Editing a minibinder against phosphinothricin acetyltransferase

The target was phosphinothricin acetyltransferase: MLIKKLLPEHWESVKKIYELGIATGLATFETQVPDWNNWDEKHLPFGRLVCIIDERVAGWVAISSVSSRDVYKGIAEISIYIHPSFKGLGIGFVLLNNVISESEENGIWTLQAGIFEENKSSYRLHEKAGFRKVGYRENLGQVNNQWHNIILFERRSKLVGFNLI

The starting binder was: MTKKEIADEKLEEFIEVLQDDEEGGEKLTDEEIEAFRDFADKALEEMDEDSDEITNSQLRRFLIALFNFAVENIPSFRERVENQ

Structure prediction before any mutation:
């Protein structure tokens, strides 16, 4: 197993895994994968990782800003996707813990995730990685003619964001 | 938390993830779990002995080492990884 920075050379594999995630109907309100330039612009330049097993990309994780307001600069939303063929191998746990560490190194004091209530696998993964359920959002949006309730998870770093300004 | 407490917590969380039958996991034998704990203790001892704290770099390497140990030493897990 290797954990590497997500680079443009990984995009075809990342795109495929993202497409498979969208196809589940359980991961996101997105209906299609953006092109590389749009994906790259949306995500922070740090906290973007791929997991590689036997020269294959098994999963990816990235983070994005939640607000343009400077007071919230230390808050990011996490997106994590595991290739279906690599599920149940602890790869999501390893990726999630690695991005938590990298986010803290780069000044992020809070990670957030919005998880479809039906996505029990993602719920368990975030809970095991130390995320706390902070909210339940009723029928927040729809995809594939179905409304979804969203569980809001959050992890407050114990290492970053304690200095008073 | 101490370095050992963090490592023990991450090991037990990883073992629980590997055993999640809803994710296609299988129960490990008591001997496999004991081998995991012994490996984790050795990996912890090989970290910087002059510090009671675990760095983010050490934690990243520790988690990767746990995965690689599972592939090398748990036949059912190795088979699942190799059949991908």
């Amino acid at each position: 197993m290797l954990i590497k920075k997500l680079l443009p050379e990984h995009w075809e594999s990342v795109k495929k895994i993202y497409e498979l995630g969208i196809a589940t109907g359980l991961a996101t309100f997105e209906t299609q994968v953006p092109d590389w330039n749009n994906w790259d612009e949306k995500h922070l330049p740090f906290g973007r990782l791929v997991c590689i097993i036997d020269e294959r990309v098994a999963g990816w994780v990235a983070i994005s800003s939640v607000s343009s307001r400077d007071v919230y600069k230390g808050i990011a939303e996490i997106s994590i996707y595991i290739h279906p063929s690599f599920k149940g191998l602890g790869i999501g746990f390893v990726l999630l813990n690695n991005v938590i560490s990298e986010s803290e190194e780069n000044g992020i004091w809070t990670l957030q995730a919005g998880i479809f209530e039906e996505n029990k696998s993602s719920y368990r993964l975030h809970e095991k990685a130390g995320f706390r359920k902070v909210g339940y959002r009723e029928n927040l949006g729809q995809v594939n003619n179905q409304w979804h309730n969203i569980i809001l998870f959050e992890r407050r770093s114990k290492l970053v964001g304690f200095n008073l300004i | 938390m101490t370095k050992k407490e963090i490592a023990d917590e991450k090991l037990e969380e990883f073992i629980e993830v590997l055993q999640d039958d809803e994710e296609g996991g299988e129960k490990l034998t008591d001997e496999e779990i004991e081998a995991f704990r012994d490996f984790a203790d050795k990996a912890l001892e090989e970290m910087d002995e002059d510090s009671d704290e675990i760095t983010n770099s050490q934690l990243r390497r520790f988690l990767i080492a746990l995965f690689n140990f599972a592939v090398e030493n748990i036949p059912s897990f190795r088979e699942r990884v190799e059949n991908q």

All structures here were computed rather than measured, so every effect on binding is a prediction.

1. The first candidate changed E to I at position 16 and R to Q at position 60, and was predicted to perform about like the starting binder. I16 still rested against the target's K128 but could not form E16's salt bridge, which the binder's D20 picked up. Q60 kept R60's contact with target N98 while losing E102 and the salt bridge to E105. Neither original charge pair seemed essential, and the start remained the working design.

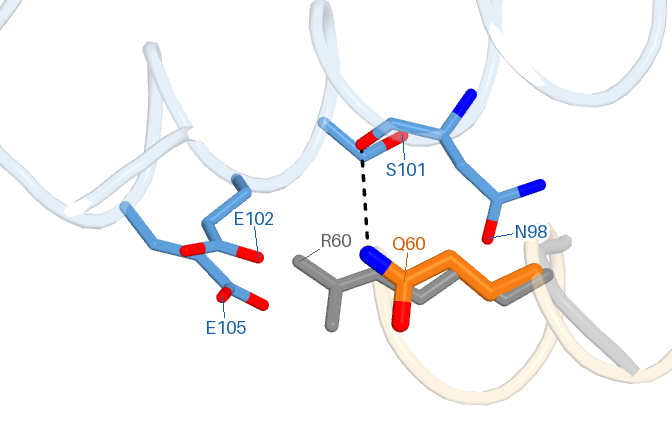
R to Q at position 60, with the old side chain gray, the new one orange, and target residues N98, S101, E102 and E105 blue. Throughout, dashed lines are the polar contacts of just the one model drawn; a bond that most other predictions lack is treated as absent in the text.

2. In the candidate with E to Q at position 13 and R to P at position 80, the predicted interaction was greatly weakened. Q13 stayed on target F93 and added a hydrogen bond to the K128 backbone. R80 had touched target L89 and hydrogen-bonded to the G88 backbone; P80 met F86 instead, and the binder's V81 and Q84 lost packing. Proline may have distorted the fourth helix, though it was not tested alone. Both edits were dropped.

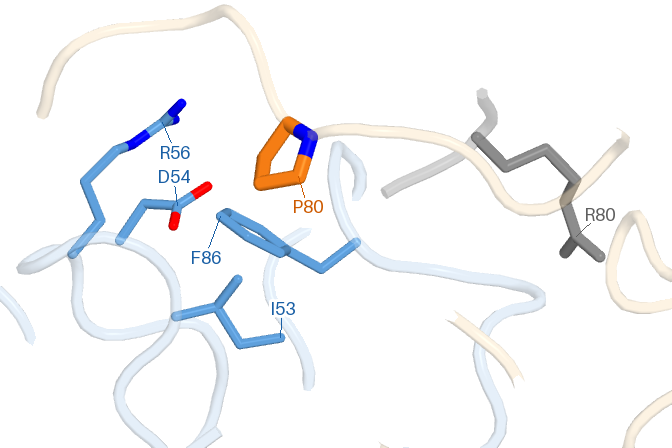
R to P at position 80, with the old binder laid onto the new pose, near target I53, D54, R56 and F86.

3. Changing E to A at position 22 and R to M at position 60 largely spared predicted affinity. A22 gave up E22's packing and salt bridge with target R124. M60 lay along target N97, N98 and S101, no longer reaching E102 or E105. New contacts elsewhere, including binder L18 against target L89, may have offset the losses. The working design stayed as it was.

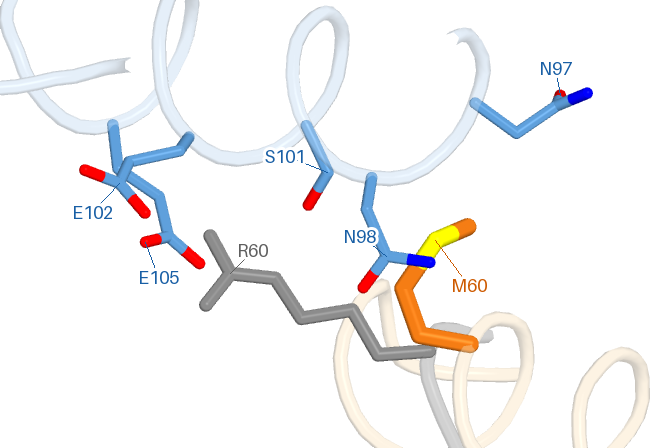
R to M at position 60, beside target N97, N98, S101, E102 and E105.

4. Together, E to D at position 16, E to V at position 53 and F to Q at position 67 weakened predicted binding. The shorter D16 lost the salt bridge to target K128, while position 53 made no lasting contact in either form. F67 had sat against the target's hydrophobic M1, I53 and L89; polar Q67 touched M1 and V94 and hydrogen-bonded to the L89 backbone. Either interface edit could have been responsible, and none of the three was kept.

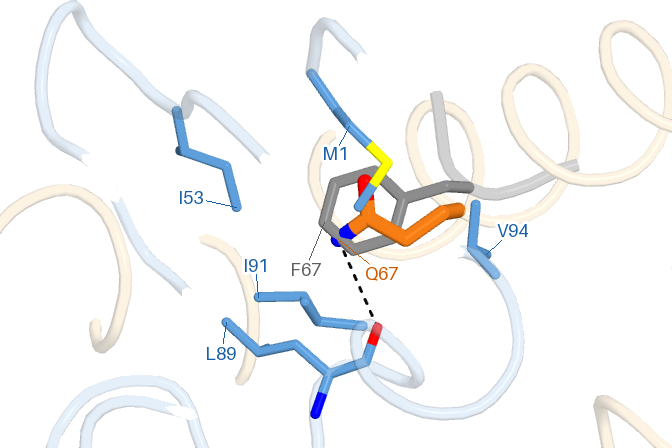
F to Q at position 67, among target M1, I53, L89, I91 and V94.

5. The model indicated that E to D at position 13, V to P at position 17 and E to N at position 23 weakened the interface. D13 still met target F93, but P17 lost valine's contacts with F93 and K128. N23 touched target G88, abandoning glutamate's hydrogen bond to S121 and salt bridge to R124. Proline, which lacks the backbone hydrogen a helix uses, was a plausible but unproven cause. The candidate was set aside.

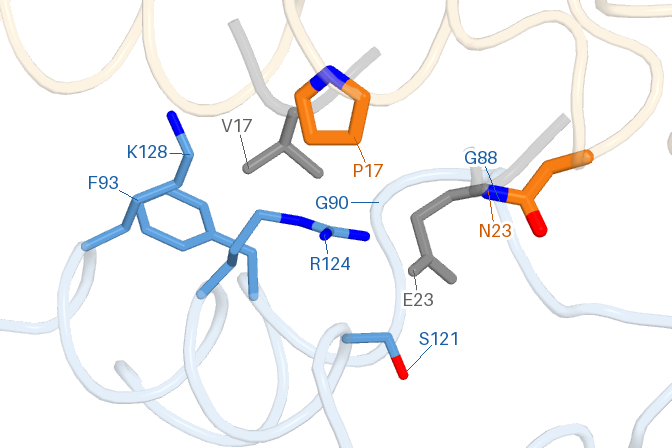
E to N at position 23 and V to P at position 17, with target G88, F93, S121, R124 and K128.

6. Assessed alone, E to S at position 13 gave a binder predicted to outperform the working design. Serine lay against target F93, as glutamate had. The gains came further along the binder: L18 reached target L89, and E23 formed a backbone-to-backbone hydrogen bond with target G88. A small, uncharged residue beside the aromatic ring may have let the first helix and its adjoining loop settle better. This became the working design.

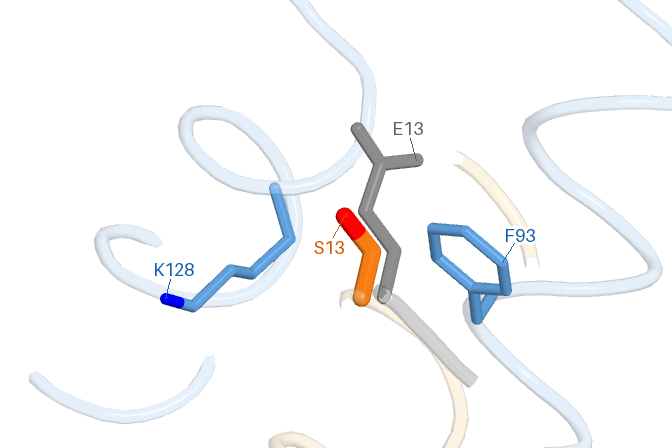
E to S at position 13, next to target F93 and K128.

7. With E to D at position 22 and F to L at position 77, the modelled interaction was strengthened. D22 preserved the salt bridge to target R124 without E22's packing, and L77 took over phenylalanine's contact with target L89. Binder N56 and V81 gained hydrogen bonds to target S101 and R56, respectively, while binder E23 and R60 lost salt bridges. These mixed shifts offered no clear explanation. Both edits were carried forward.

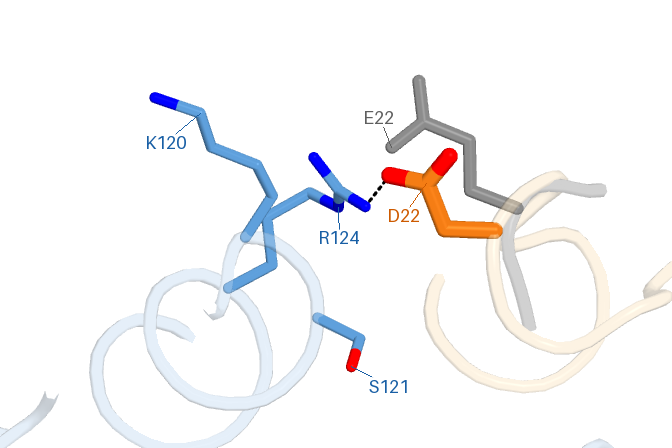
E to D at position 22, near target K120, S121 and R124.

8. The edits N to H at position 56, I to T at position 64 and R to K at position 80 boosted predicted affinity. H56 remained against target S101 and E105 but traded asparagine's hydrogen bonds to them for one to E104. T64 only grazed target M1 and I3, where isoleucine had packed. R80 had by now only brushed the target, whereas K80 lay on its L89 and hydrogen-bonded to the K87 backbone. The new bonds may have outweighed the lost packing, and all three edits joined the working design.

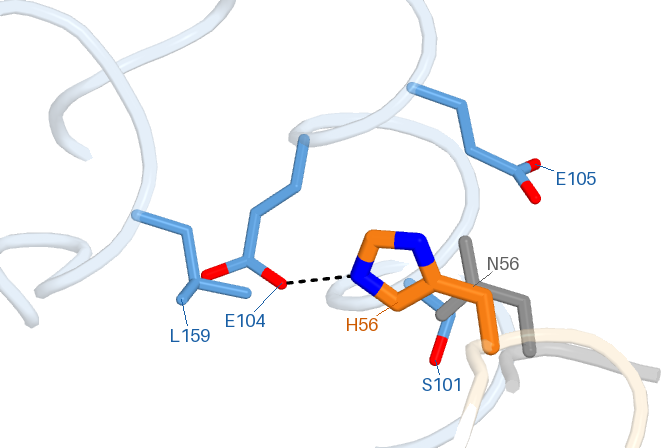
N to H at position 56, with target S101, E104, E105 and L159.

9. Changing D to G at position 20 and K to Y at position 80 sharply weakened computed binding. G20 lost aspartate's salt bridge to target R124. In the same binder loop, D22 also let go of R124, and E23 lost its backbone bond to target G88. Y80 retained lysine's partners and added target S85, so a more flexible, less anchored loop seemed the likelier cause. Neither edit was retained.

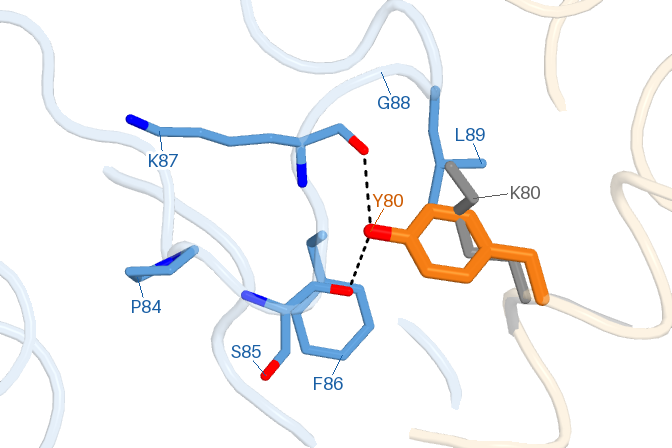
K to Y at position 80, alongside target residues P84 through L89.

10. According to the model, E to H at position 23, R to E at position 60 and L to V at position 77 greatly weakened the interface. H23 contacted target G88 and S121 much as glutamate had, while the shorter V77 scarcely reached target L89. E60 touched target I3 and N98 but lost arginine's salt bridge to E105. Since candidates with neutral residues at 60 had held level, a negative charge near the target's acidic helix may have mattered more than the missing bridge. The edits were discarded.

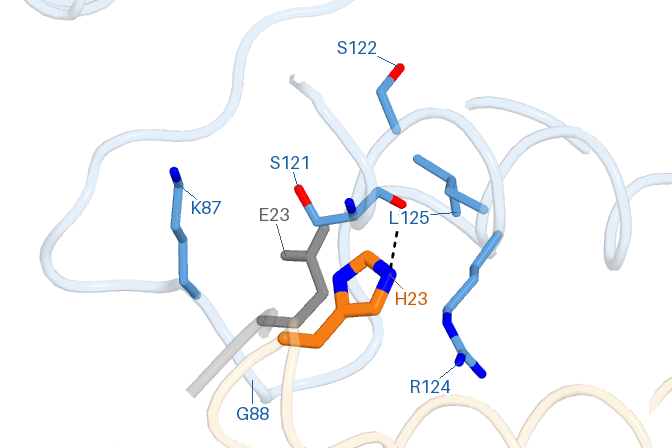
E to H at position 23, near target G88, S121, R124 and L125.

11. Assessed together, K to R at position 10 and V to S at position 17 gave a binder predicted to perform much like the working design. R10 kept the hydrogen bond to target N97 and shifted its packing to F93. S17 largely withdrew from target F93 and K128, and binder D20 replaced E16 as the salt-bridge partner of K128. Valine's packing thus appeared replaceable, suggesting that the earlier proline had done more than remove contacts. The working design was unchanged.

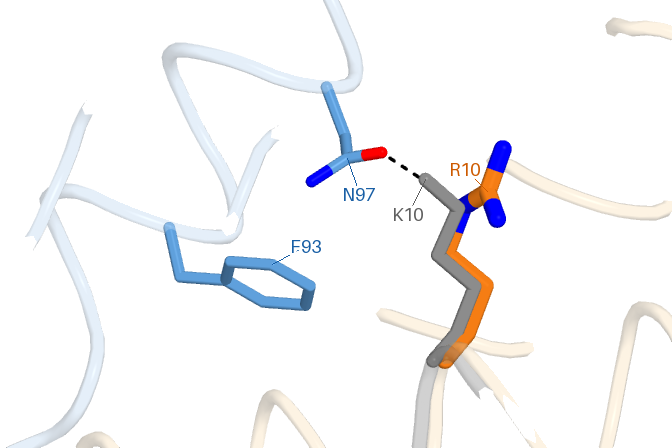
K to R at position 10, beside target F93 and N97.

12. In the candidate with L to F at position 63, the predicted interaction was much weaker. Leucine had rested on target N97, and the larger ring also reached F93 and V94. Polar contacts were rearranged: binder H56 moved its hydrogen bond from target E104 to S101, binder R60 switched from target E105 to E102, and binder K80 lost its bond to target K87. The extra bulk probably disturbed how the binder sat, so leucine stayed.

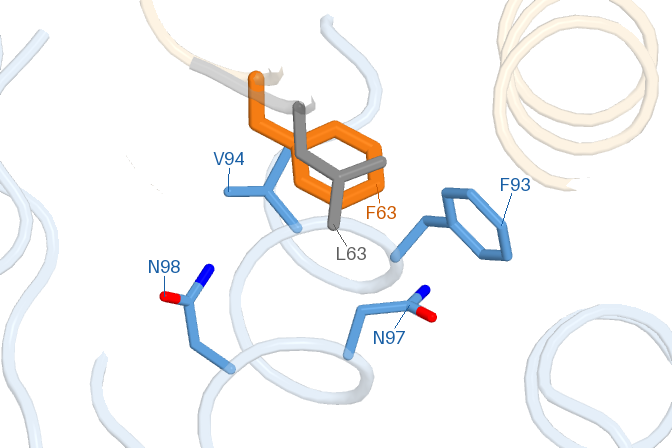
L to F at position 63, with target F93, V94, N97 and N98.

13. The edits K to L at position 10, G to Q at position 25 and F to M at position 67 compromised predicted affinity. L10 touched target F93 but could not supply lysine's hydrogen bond to N97. Q25 pressed on target G88, which glycine had only skimmed, and binder E23 lost its backbone bond there. M67 kept target M1 but exchanged I53 and L89 for C51, I91 and V94. The lost hydrogen bonds may have cost more than the new packing returned, and nothing was carried forward.

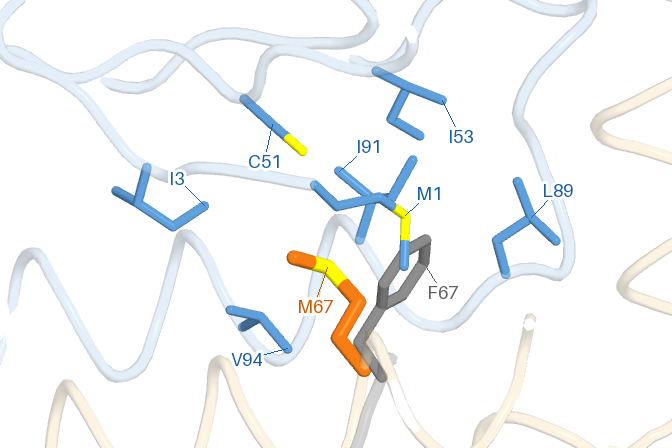
F to M at position 67, among target M1, C51, I53, L89, I91 and V94.

14. L to N at position 18 greatly weakened predicted binding. Both side chains contacted target L89, but asparagine put a polar amide where two leucines had met. Shielding that amide from water without a hydrogen-bond partner was probably costly. Binder D22 also lost its packing on target R124, and new contacts elsewhere did not compensate. The working design kept L18.

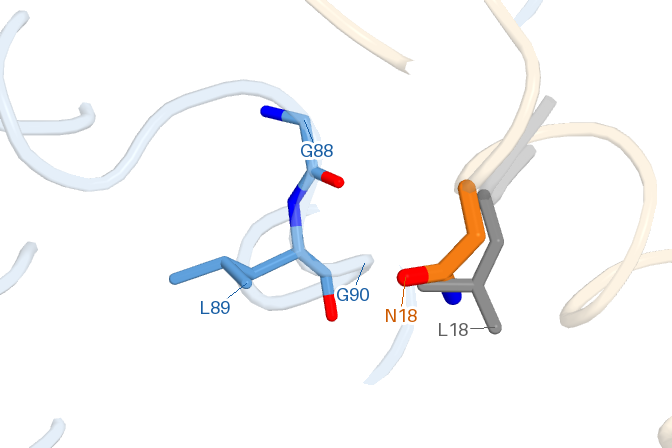
L to N at position 18, beside target G88, L89 and G90.

15. The model indicated that E to L at position 23 and F to G at position 67 strengthened the interface. L23 lost glutamate's hydrogen bond to target S121, but kept the backbone bond to G88 and extended its packing from S121 to R124 and L125. G67 surrendered the ring's packing on target M1, I53 and L89, while binder F14 gained target V94. A hydrophobic fit at 23 was a plausible explanation, although neither edit was tested alone. Both entered the working design.

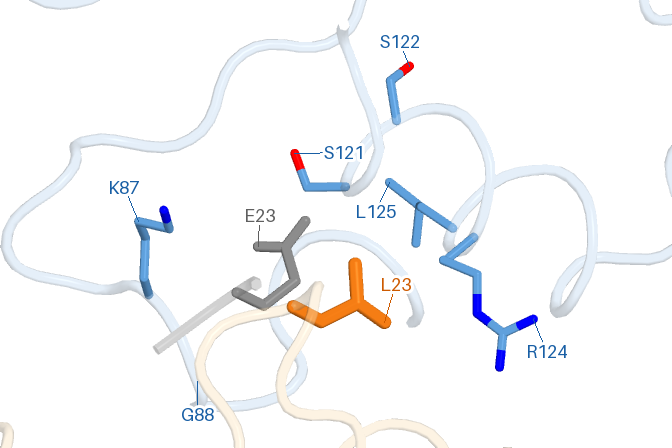
E to L at position 23, near target G88, S121, R124 and L125.

16. With G to T at position 25 and V to F at position 81, the binder was predicted to underperform the working design by a wide margin. T25, like glycine, hardly met target G88, yet binder L23 lost its backbone bond to that residue. F81 kept target I53 and L89 and added D54 and F86, but lost the backbone hydrogen bond V81 had made to target R56. A stiffer loop or a crowded fourth helix could have been responsible. Both edits were dropped.

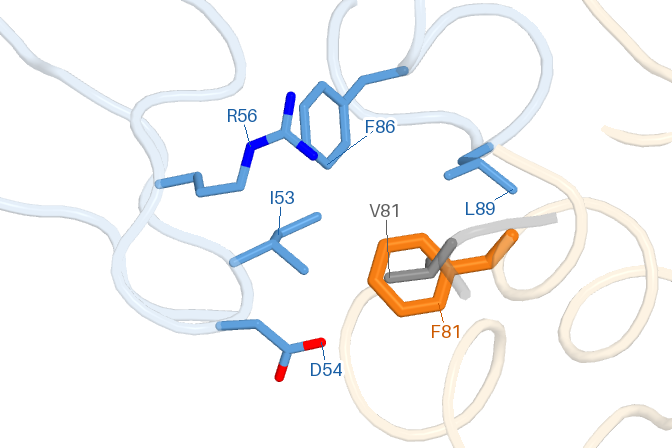
V to F at position 81, with target I53, D54, R56, F86 and L89.

The best design overall was candidate 15, predicted to bind far better than the start, with a confidently modelled interface. It carried the new residues S13, D22, L23, H56, T64, G67, L77 and K80.

Its sequence was: MTKKEIADEKLESFIEVLQDDDLGGEKLTDEEIEAFRDFADKALEEMDEDSDEITHSQLRRFLTALGNFAVENIPSLREKVENQ

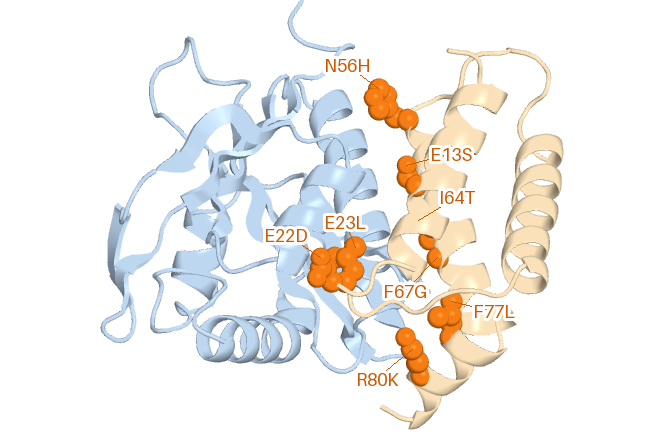
The whole final complex, with the target pale blue, the binder pale orange, and side chains that differ from the start as orange spheres.

The predictions favored hydrophobic cover for the target's L89, F93 and V94, supplied by binder F14, V17, L18, V71, L77 and V81. Single edits gave the firmest lessons about the binder: small serine over glutamate at 13, leucine over polar asparagine at 18, and leucine over bulky phenylalanine at 63.

Around that core, combined edits suggested a preference for acidic binder residues at 20 and 22 near target R124, and leucine at 23 reaching target L125 while its backbone bonded to G88. Binder H56 and R60 suited the target's acidic E104 and E105, and binder K10 offered a hydrogen bond to target N97. A ring at binder position 67 was not required. The predictions disfavored candidates with proline in the binder's helices, glycine at 20, a negative charge at 60, larger residues at 25 or aromatic rings at 80 and 81, although each of these came with other edits.